Client: What surface of the target does the binder cover?

Consultant: A patch of helices and neighboring loops on a STAS domain-containing protein from Magnetospirillum. All structures and binding effects here are computed predictions, not experimental findings.

Client: Here is the target: MQYKVQNDGNIALVVLEGQLDFSANDTFEKLLDTLKSSKPAKLVFDLSGLTTIDSVGLGLLYIASEDLQGVPVVLRNPQGYVARLLDLTDASKMFQIERM

And the starting binder, a nanobody: QVQLVESGGGLVQAGDSLRLSCAASGRTETLSAMGWFRQAPGKERERVASIFVDGLWIDYADSVKGRFTISRDNAKRTLYLQMNTLKPEDTAVYYCAALAPDGALYWGQGTQVTVSS

Predicted starting complex, target first:
């Protein structure tokens, strides 16, 4: 998994690419440390480049929402398999999902 | 191709229990996640419970939390829904669904559950 953080005022836009699974754990923890330090008012994960997500990956997104209490977390533009997995697991219960 | 066949539905009284089964056949080794959905007459289909096939992520609709338990027997390739303390509002056709890694979503034919007061 690779990521890029693009700050737009108080909004942290995180562009994710590749596979959000167990192999991403260390990389995602570094990402969370960066996000906690910047204290954004809103966090957006752009999922358009994400090809797969598994139970660990979904758990990592949940940890992000817990660690940044009070910060809205938006999942943007999931594609193909990732979009269907999020629908099957009812991720909109925990995250706002945007499609543009 | 994957085929899903639900069973275990029926007519029961409020407070009773039922266990639904969903037998999966075909190319099931690549399934990633499965779930139970239900549709009552005149209502939209709603998710009841979902599980990753590795068993590490399980989620329930609020209306069934504490009463229903989803589980999977990987050796039998069977998904279960244990439904305890059934209520008349649980009356619906229950569907099994499965997601393959290629993004294909498979559905069963459904099994009727009717809970009388």
């Amino acid at each position: 998994m690779q990521y890029k953080v693009q700050n737009d005022g108080n909004i942290a836009l995180v562009v994710l690419e590749g596979q959000l699974d167990f192999s991403a754990n260390d990389t995602f923890e570094k990402l969370l440390d960066t996000l906690k330090s910047s204290k954004p008012a809103k966090l957006v994960f752009d999922l358009s480049g994400l090809t797969t997500i598994d139970s660990v990956g979904l758990g990592l997104l949940y940890i992000a929402s817990e660690d940044l209490q009070g910060v809205p977390v938006v999942l943007r533009n999931p594609q193909g398999y990732v979009a269907r997995l999020l629908d099957l697991t009812d991720a909109s219960k925990m995250f706002q999902i945007e499609r543009m | 191709q994957v085929q899903l066949v639900e069973s275990g539905g029926g007519l029961v009284q409020a407070g009773d229990s039922l266990r639904l089964s969903c037998a999966a056949s075909g190319r099931t080794e690549t399934l990633s996640a499965m779930g139970w959905f239900r549709q009552a007459p005149g209502k939209e289909r709603e998710r009841v419970a979902s599980i990753f096939v590795d068993g590490l992520w399980i989620d329930y609709a609020d209306s069934v939390k504490g009463r229903f338990t989803i589980s999977r027997d990987n050796a039998k390739r069977t998904l279960y829904l244990q439904m305890n303390t059934l209520k008349p509002e649980d009356t619906a056709v229950y569907y099994c669904a499965a997601l393959a890694p290629d993004g294909a979503l498979y559905w069963g034919q459904g099994t009727q559950v009717t809970v009388s007061s």

Consultant: Numbering runs sequentially along each chain, rather than by an antibody scheme. Each mutant is made from the best design so far, the parent sequence, and replaces it only if it does better. The starting nanobody has no reliable modelled position on the target, so its contacts are unknown.

Client: Is Ala97→Glu + Leu99→Val + Gly103→Asn, all in CDR3, predicted to enhance binding?

Consultant: No, predicted binding is about the same. The mutant also lacks a reliable position, so the starting sequence stays the parent.

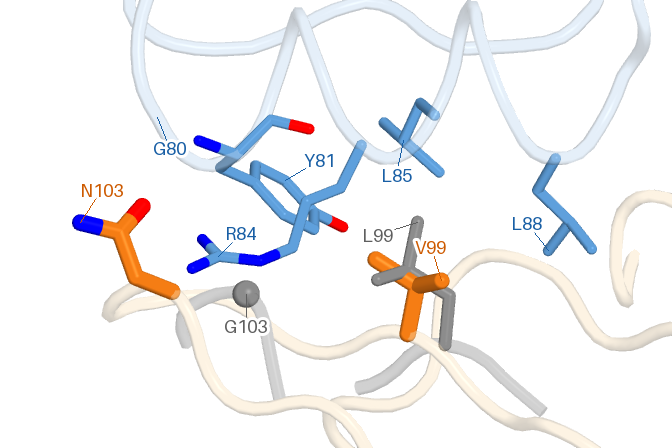
Leu99→Val and Gly103→Asn near target Tyr81, Arg84 and Leu88, with old side chains gray, new ones orange and target residues blue. The close-ups each come from a single predicted structure, whose polar contacts are dashed; some don't hold up in repeat predictions, and the text doesn't count them.

Client: How is predicted binding affected by Asp54→Asn in CDR2 + Leu99→Ile?

Consultant: Negatively. The mutant removes a charge and reshapes a hydrophobic side chain, but there are no trustworthy contacts to explain the decline.

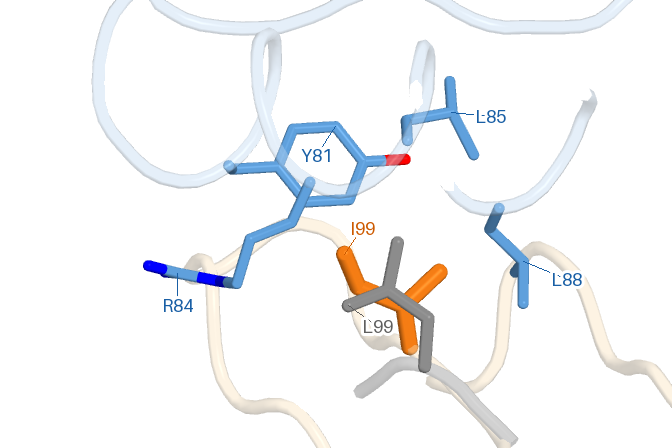
Leu99→Ile near target Tyr81, Arg84, Leu85 and Leu88.

Client: Does Asp59→His in CDR2 + Gly103→Ile weaken or strengthen predicted binding?

Consultant: It weakens it. The placement is still uncertain, so the cause is unclear.

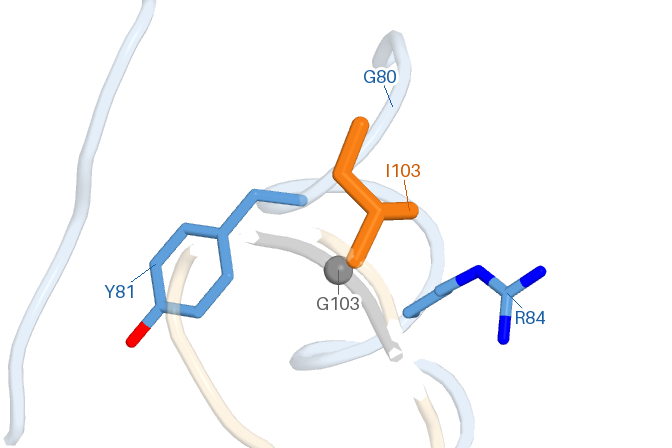
Gly103→Ile near target Gly80, Tyr81 and Arg84.

Client: Is Ala33→Leu in CDR1 + Leu105→Asp in CDR3 expected to enhance binding?

Consultant: Yes, greatly, and this becomes the parent sequence. The nanobody now docks convincingly. Leu33 nestles against target Leu85, Leu88 and Thr89, while Asp105 forms a salt bridge with target Arg84. Covering exposed leucines and pairing opposite charges could both help, though their shares can't be separated.

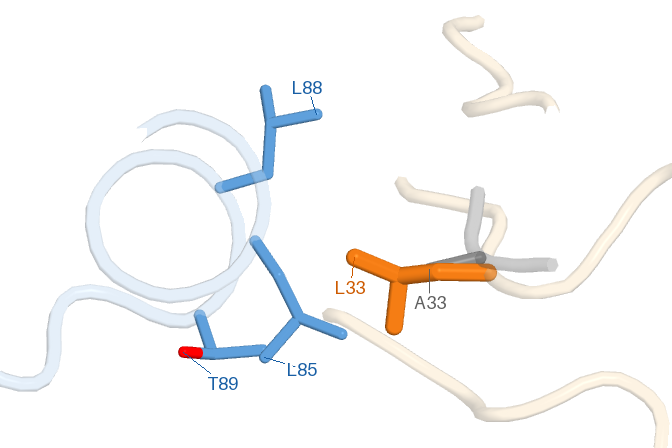
Ala33→Leu beside target Leu85, Leu88 and Thr89.

Client: Binder Leu99 now lies against target Tyr81, Arg84, Leu85 and Leu88, and Pro101 grazes Tyr81. How is predicted binding affected by Leu99→Pro + Pro101→Lys?

Consultant: Very negatively. Lys101 rests on Tyr81, but Pro99 keeps only Tyr81 and Leu88. Binder Phe52 loses target Leu85, and binder Arg47 loses target Thr89 and Asp90. Proline's short, rigid ring may cover the helix less well than leucine, though either change could be responsible.

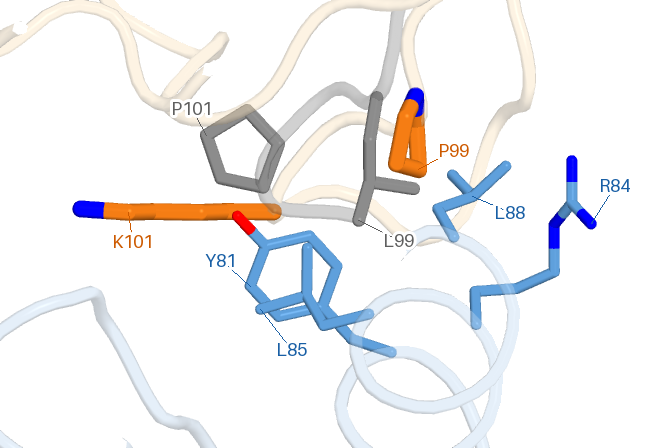
Leu99→Pro and Pro101→Lys beside target Tyr81, Arg84, Leu85 and Leu88.

Client: In CDR1, Ser32 hydrogen-bonds to target Tyr81, while Gly103 skims Tyr81 and Arg84. Does Ser32→Ala + Gly103→Tyr weaken or strengthen predicted binding?

Consultant: It weakens it sharply. Ala32 hardly reaches Tyr81 and Tyr103 finds no lasting partner, although binder Arg47 gains a salt bridge to target Asp90. Losing the serine hydroxyl is a plausible cost.

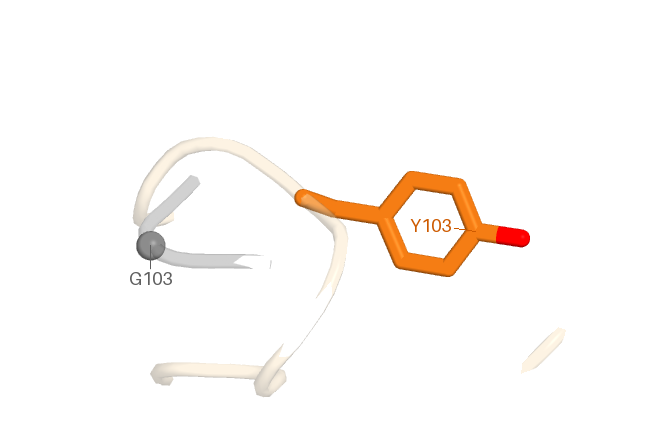
Gly103→Tyr, with the old binder laid onto the new pose and no target residue close enough to draw.

Client: Phe52 in CDR2 sits against target Asp54, Ser55, Leu58 and Leu85, and Asp105 pairs with Arg84. Is Phe52→Pro + Asp105→Ala predicted to enhance binding?

Consultant: No, it reduces it severely, and the docking becomes unreliable. An aromatic contact and a charge pair disappear together, and either loss might be enough.

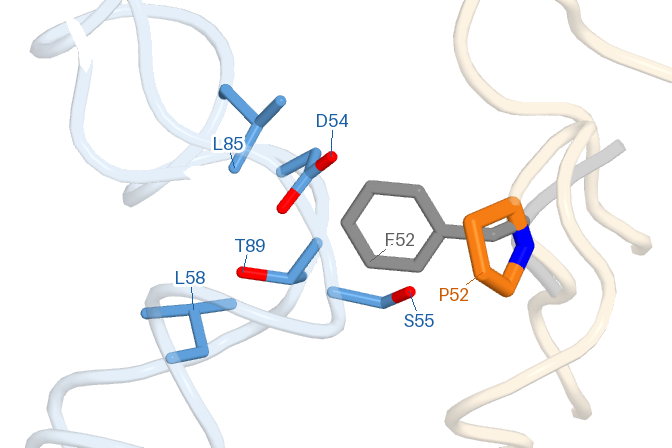
Phe52→Pro near target Asp54, Ser55, Leu58 and Leu85.

Client: Ser50, also in CDR2, hydrogen-bonds to the backbone of target Leu88. How is predicted binding affected by Ser50→Phe + Phe52→Tyr?

Consultant: Very negatively, with no dependable placement left. A ring at 50 can't make that bond and may crowd the helix, so I can't say whether tyrosine alone would be tolerated at 52.

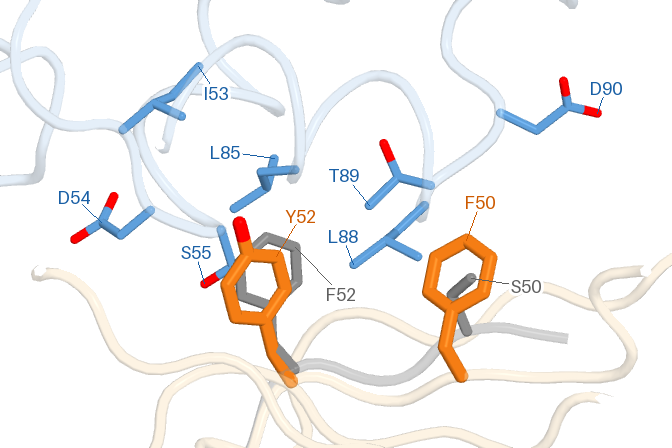
Ser50→Phe and Phe52→Tyr near target Asp54, Leu85, Leu88 and Thr89.

Client: Pro101 only brushes target Tyr81. Does Pro101→Ile weaken or strengthen predicted binding?

Consultant: It strengthens it, and Ile101 is carried forward. Its contact with Tyr81 is just as light, so the contacts don't explain the gain. Removing proline's backbone constraint may let CDR3 settle differently.

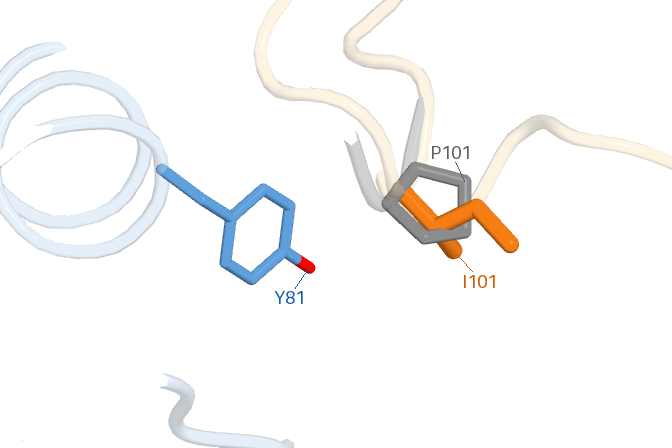
Pro101→Ile beside target Tyr81.

Client: Binder Asp59 forms a salt bridge with target Lys93, and Phe52 still covers its patch around target Leu58 and Leu85. Is Phe52→Asn + Asp59→Glu expected to enhance binding?

Consultant: No, it reduces it greatly, leaving the position uncertain. Glutamate keeps the charge, so I suspect the small, polar asparagine facing leucines, though glutamate's extra length could matter too.

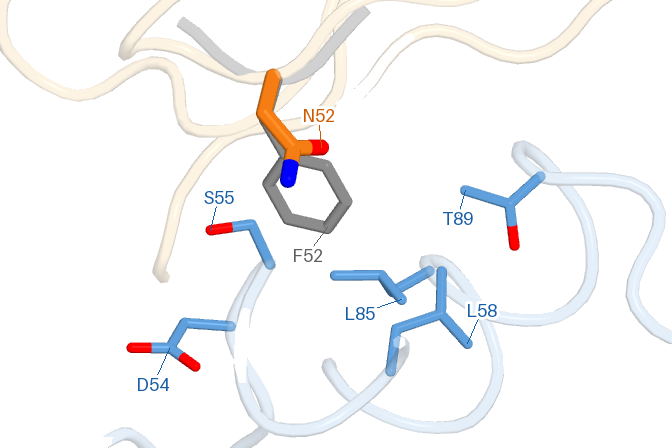
Phe52→Asn near target Ser55, Leu58 and Leu85, with the mutant laid onto the earlier design's pose.

Client: Ser32 both hydrogen-bonds to and rests against target Tyr81. How is predicted binding affected by Ser32→Glu + Phe52→Ala?

Consultant: Very negatively, and again the nanobody can't be placed with confidence. Alanine probably leaves a gap where the ring was, while glutamate puts a longer, charged group in the serine's place.

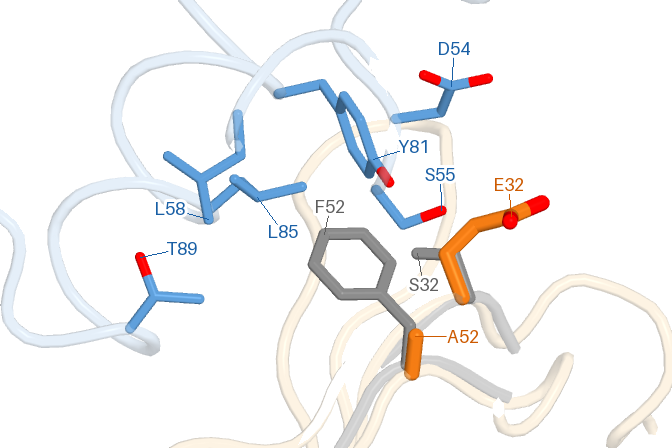
Ser32→Glu and Phe52→Ala near target Leu58, Tyr81 and Leu85, with the mutant laid onto the earlier design's pose.

Client: Ile101 and Gly103 both graze target Tyr81, and Gly103 also skims Arg84. Does Ile101→Arg + Gly103→Asp weaken or strengthen predicted binding?

Consultant: It weakens it. Asp103 meets target Gly80 and Tyr81, hydrogen-bonds to the Tyr81 backbone, and makes both a backbone hydrogen bond and a salt bridge with Arg84. Arg101 stays at the fringe of Tyr81. Those contacts don't explain the loss; burying charges or giving up glycine's flexibility may cost more than they return.

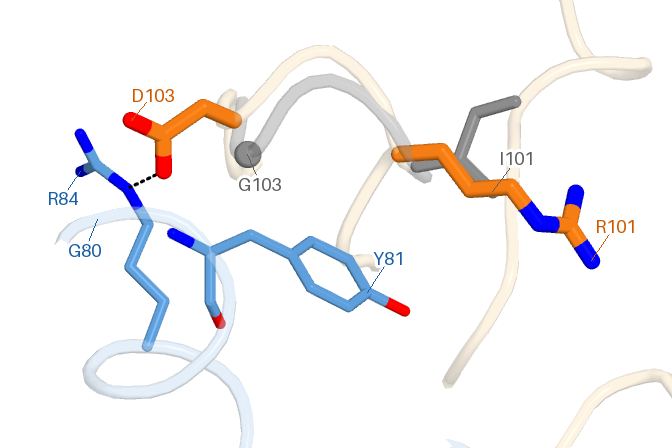
Ile101→Arg and Gly103→Asp beside target Gly80, Tyr81 and Arg84.

Client: In this parent sequence, Leu33 touches target Leu88 and Thr89, with Ile101 at the edge of Tyr81. Is Leu33→Val + Ile101→Leu predicted to enhance binding?

Consultant: No, it reduces it. Val33 trades Thr89 for Leu85, and Leu101 still only brushes Tyr81. Some contacts appear elsewhere, but binder Leu99 and Trp107 both lose target Leu88. The shorter valine may loosen the packing around that residue, though its effect isn't isolated.

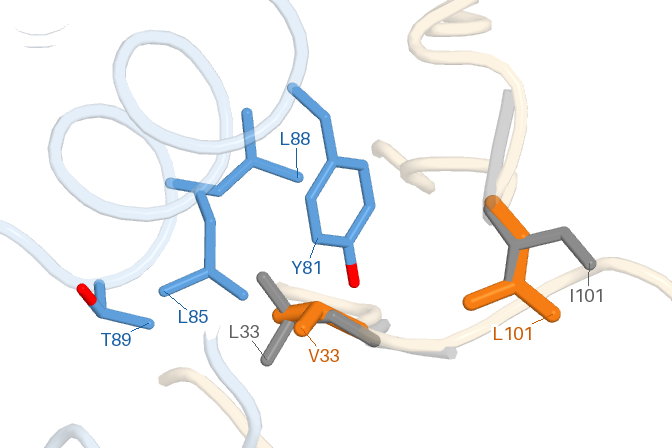
Leu33→Val and Ile101→Leu beside target Tyr81, Leu85, Leu88 and Thr89.

Client: Leu33 and Phe52 together cover target Leu58, Leu85 and Leu88. How is predicted binding affected by Leu33→Pro + Phe52→Trp?

Consultant: Very negatively, with no credible docking. Proline may distort the backbone, and tryptophan may be too large. Every replacement of Phe52 has come with a second change, so its importance remains an inference.

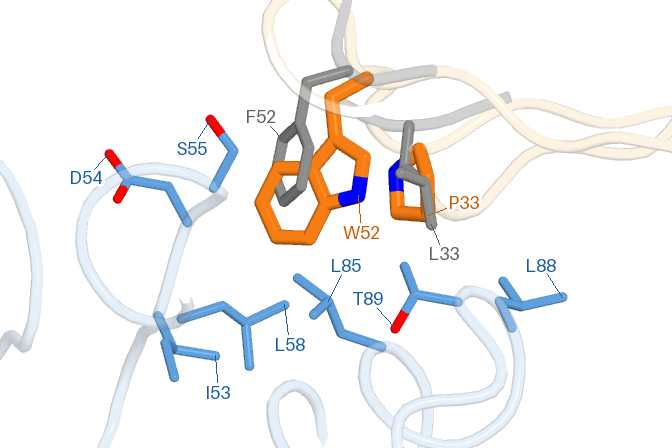
Leu33→Pro and Phe52→Trp near target Leu58, Leu85, Leu88 and Thr89.

Client: Ser32 has its hydrogen bond to target Tyr81. Does Ser32→Leu alone weaken or strengthen predicted binding?

Consultant: It weakens it greatly. Leu32 still leans on Tyr81 but can't make that bond. Binder Gly103 gains a backbone hydrogen bond to target Arg84, yet Asp105 loses its salt bridge there, and Phe52 loses target Leu58. Taken with the alanine and glutamate mutants, this suggests the position needs a small hydroxyl side chain.

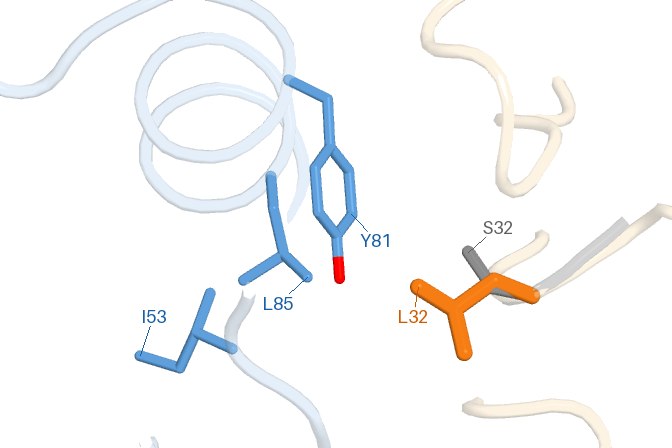
Ser32→Leu near target Ile53, Tyr81 and Leu85.

Client: Ser50 bonds to the backbone of target Leu88 and touches Thr89. Is Ser50→Arg expected to enhance binding?

Consultant: No, it reduces it drastically, and the placement becomes unreliable. A serine that reaches the target backbone probably sits in tight quarters, with little room for arginine or the earlier phenylalanine.

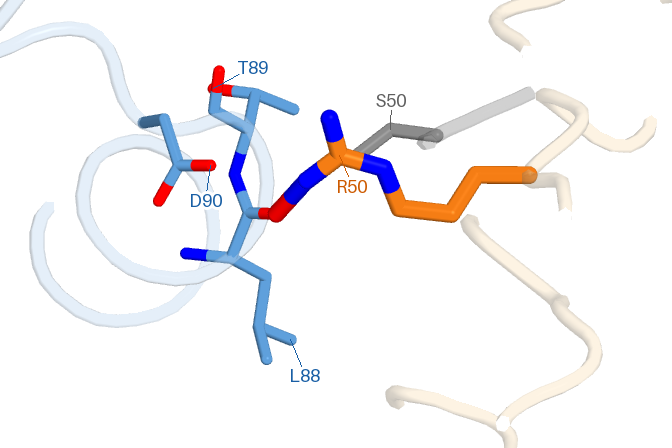
Ser50→Arg near target Leu88, Thr89 and Asp90.

Client: Trp57 in CDR2 lies across target Ser55, Leu58 and Thr89. How is predicted binding affected by Trp57→Phe?

Consultant: Very negatively. Phe57 keeps Ser55 and Leu58 but meets target Tyr62 in place of Thr89. The smaller ring seems unable to span the same surface.

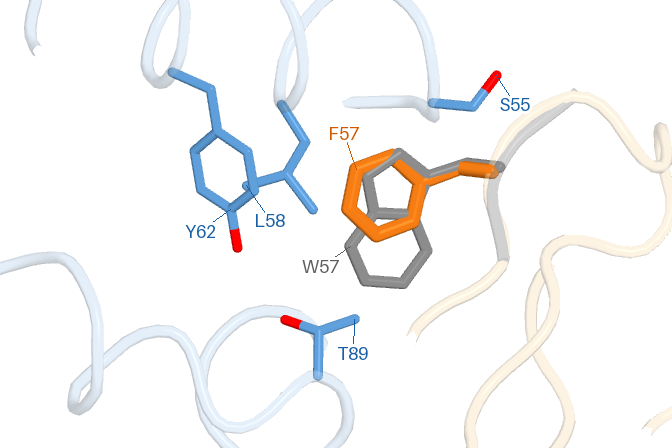
Trp57→Phe beside target Ser55, Leu58, Tyr62 and Thr89.

Client: Thr30 in CDR1 has no lasting target contact, and Ala100 and Ile101 just graze target Tyr81. Does Thr30→Ser + Ala100→Leu + Ile101→Trp weaken or strengthen predicted binding?

Consultant: It strengthens it, and all three are carried forward. Trp101 lies against target Asp54 and Tyr81, and binder Leu33 regains target Leu85. Ser30 stays clear of the target and Leu100 only skims Tyr81. The broad indole ring is the likeliest contributor, but no mutant tests it alone.

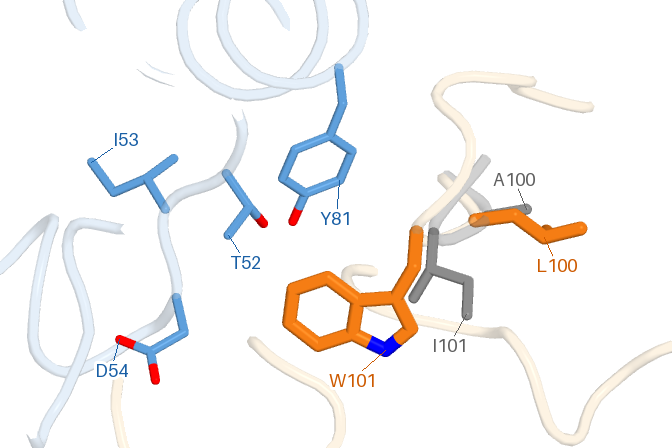
Ala100→Leu and Ile101→Trp near target Ile53, Asp54 and Tyr81.

Client: Trp57 still spans target Ser55, Leu58 and Thr89. Is Trp57→Ile predicted to enhance binding?

Consultant: No, it reduces it greatly, and the docking is no longer dependable. As with phenylalanine, being hydrophobic appears insufficient without tryptophan's breadth.

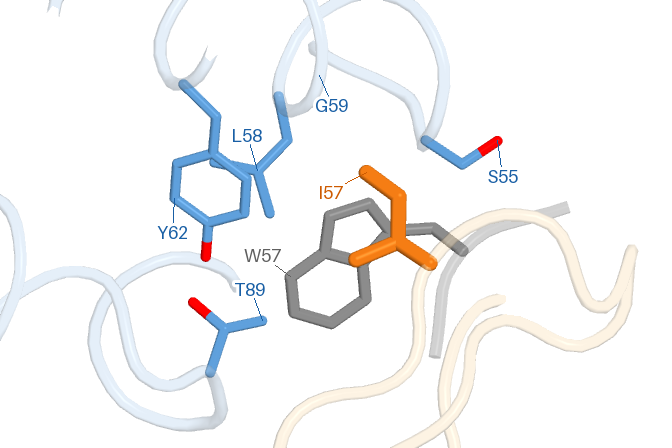
Trp57→Ile near target Ser55, Leu58, Tyr62 and Thr89.

Client: Which design is best overall?

Consultant: The one carrying Thr30→Ser + Ala33→Leu + Ala100→Leu + Pro101→Trp + Leu105→Asp. It has a confidently modelled interface and is predicted to bind far better than the start.

Its sequence is: QVQLVESGGGLVQAGDSLRLSCAASGRTESLSLMGWFRQAPGKERERVASIFVDGLWIDYADSVKGRFTISRDNAKRTLYLQMNTLKPEDTAVYYCAALLWDGADYWGQGTQVTVSS

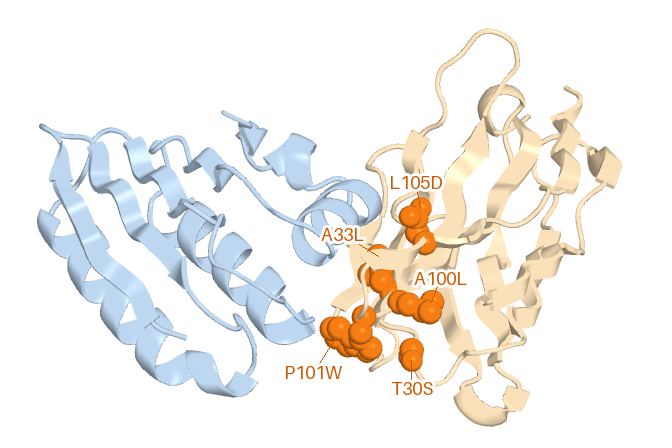
The whole final complex, with the target pale blue, the binder pale orange and the side chains that differ from the start as orange spheres.

Client: So what does this target want from a binder?

Consultant: The predictions favor hydrophobic cover over target Leu85, Leu88 and Thr89, supplied by binder Leu33 and Leu99, with framework Phe37 and Trp107 also on Leu88. They favor aromatic rings alongside: Phe52 against target Ser55 and Leu85, Trp57 reaching from target Leu58 to Thr89, and probably Trp101 on target Asp54 and Tyr81.

Small serines suit binder positions 32 and 50, hydrogen-bonding to target Tyr81 and the Leu88 backbone. Binder Asp105 and Asp59 complement target Arg84 and Lys93, though neither is tested alone.

The clearest things to avoid, according to the predictions, are bulk in place of either serine and a smaller side chain at 57. Less certainly, they argue against replacing Phe52 or Gly103, shortening Leu33, or putting proline at 33 or 99. Extra polar contacts, like those of Asp103, don't guarantee better predicted binding.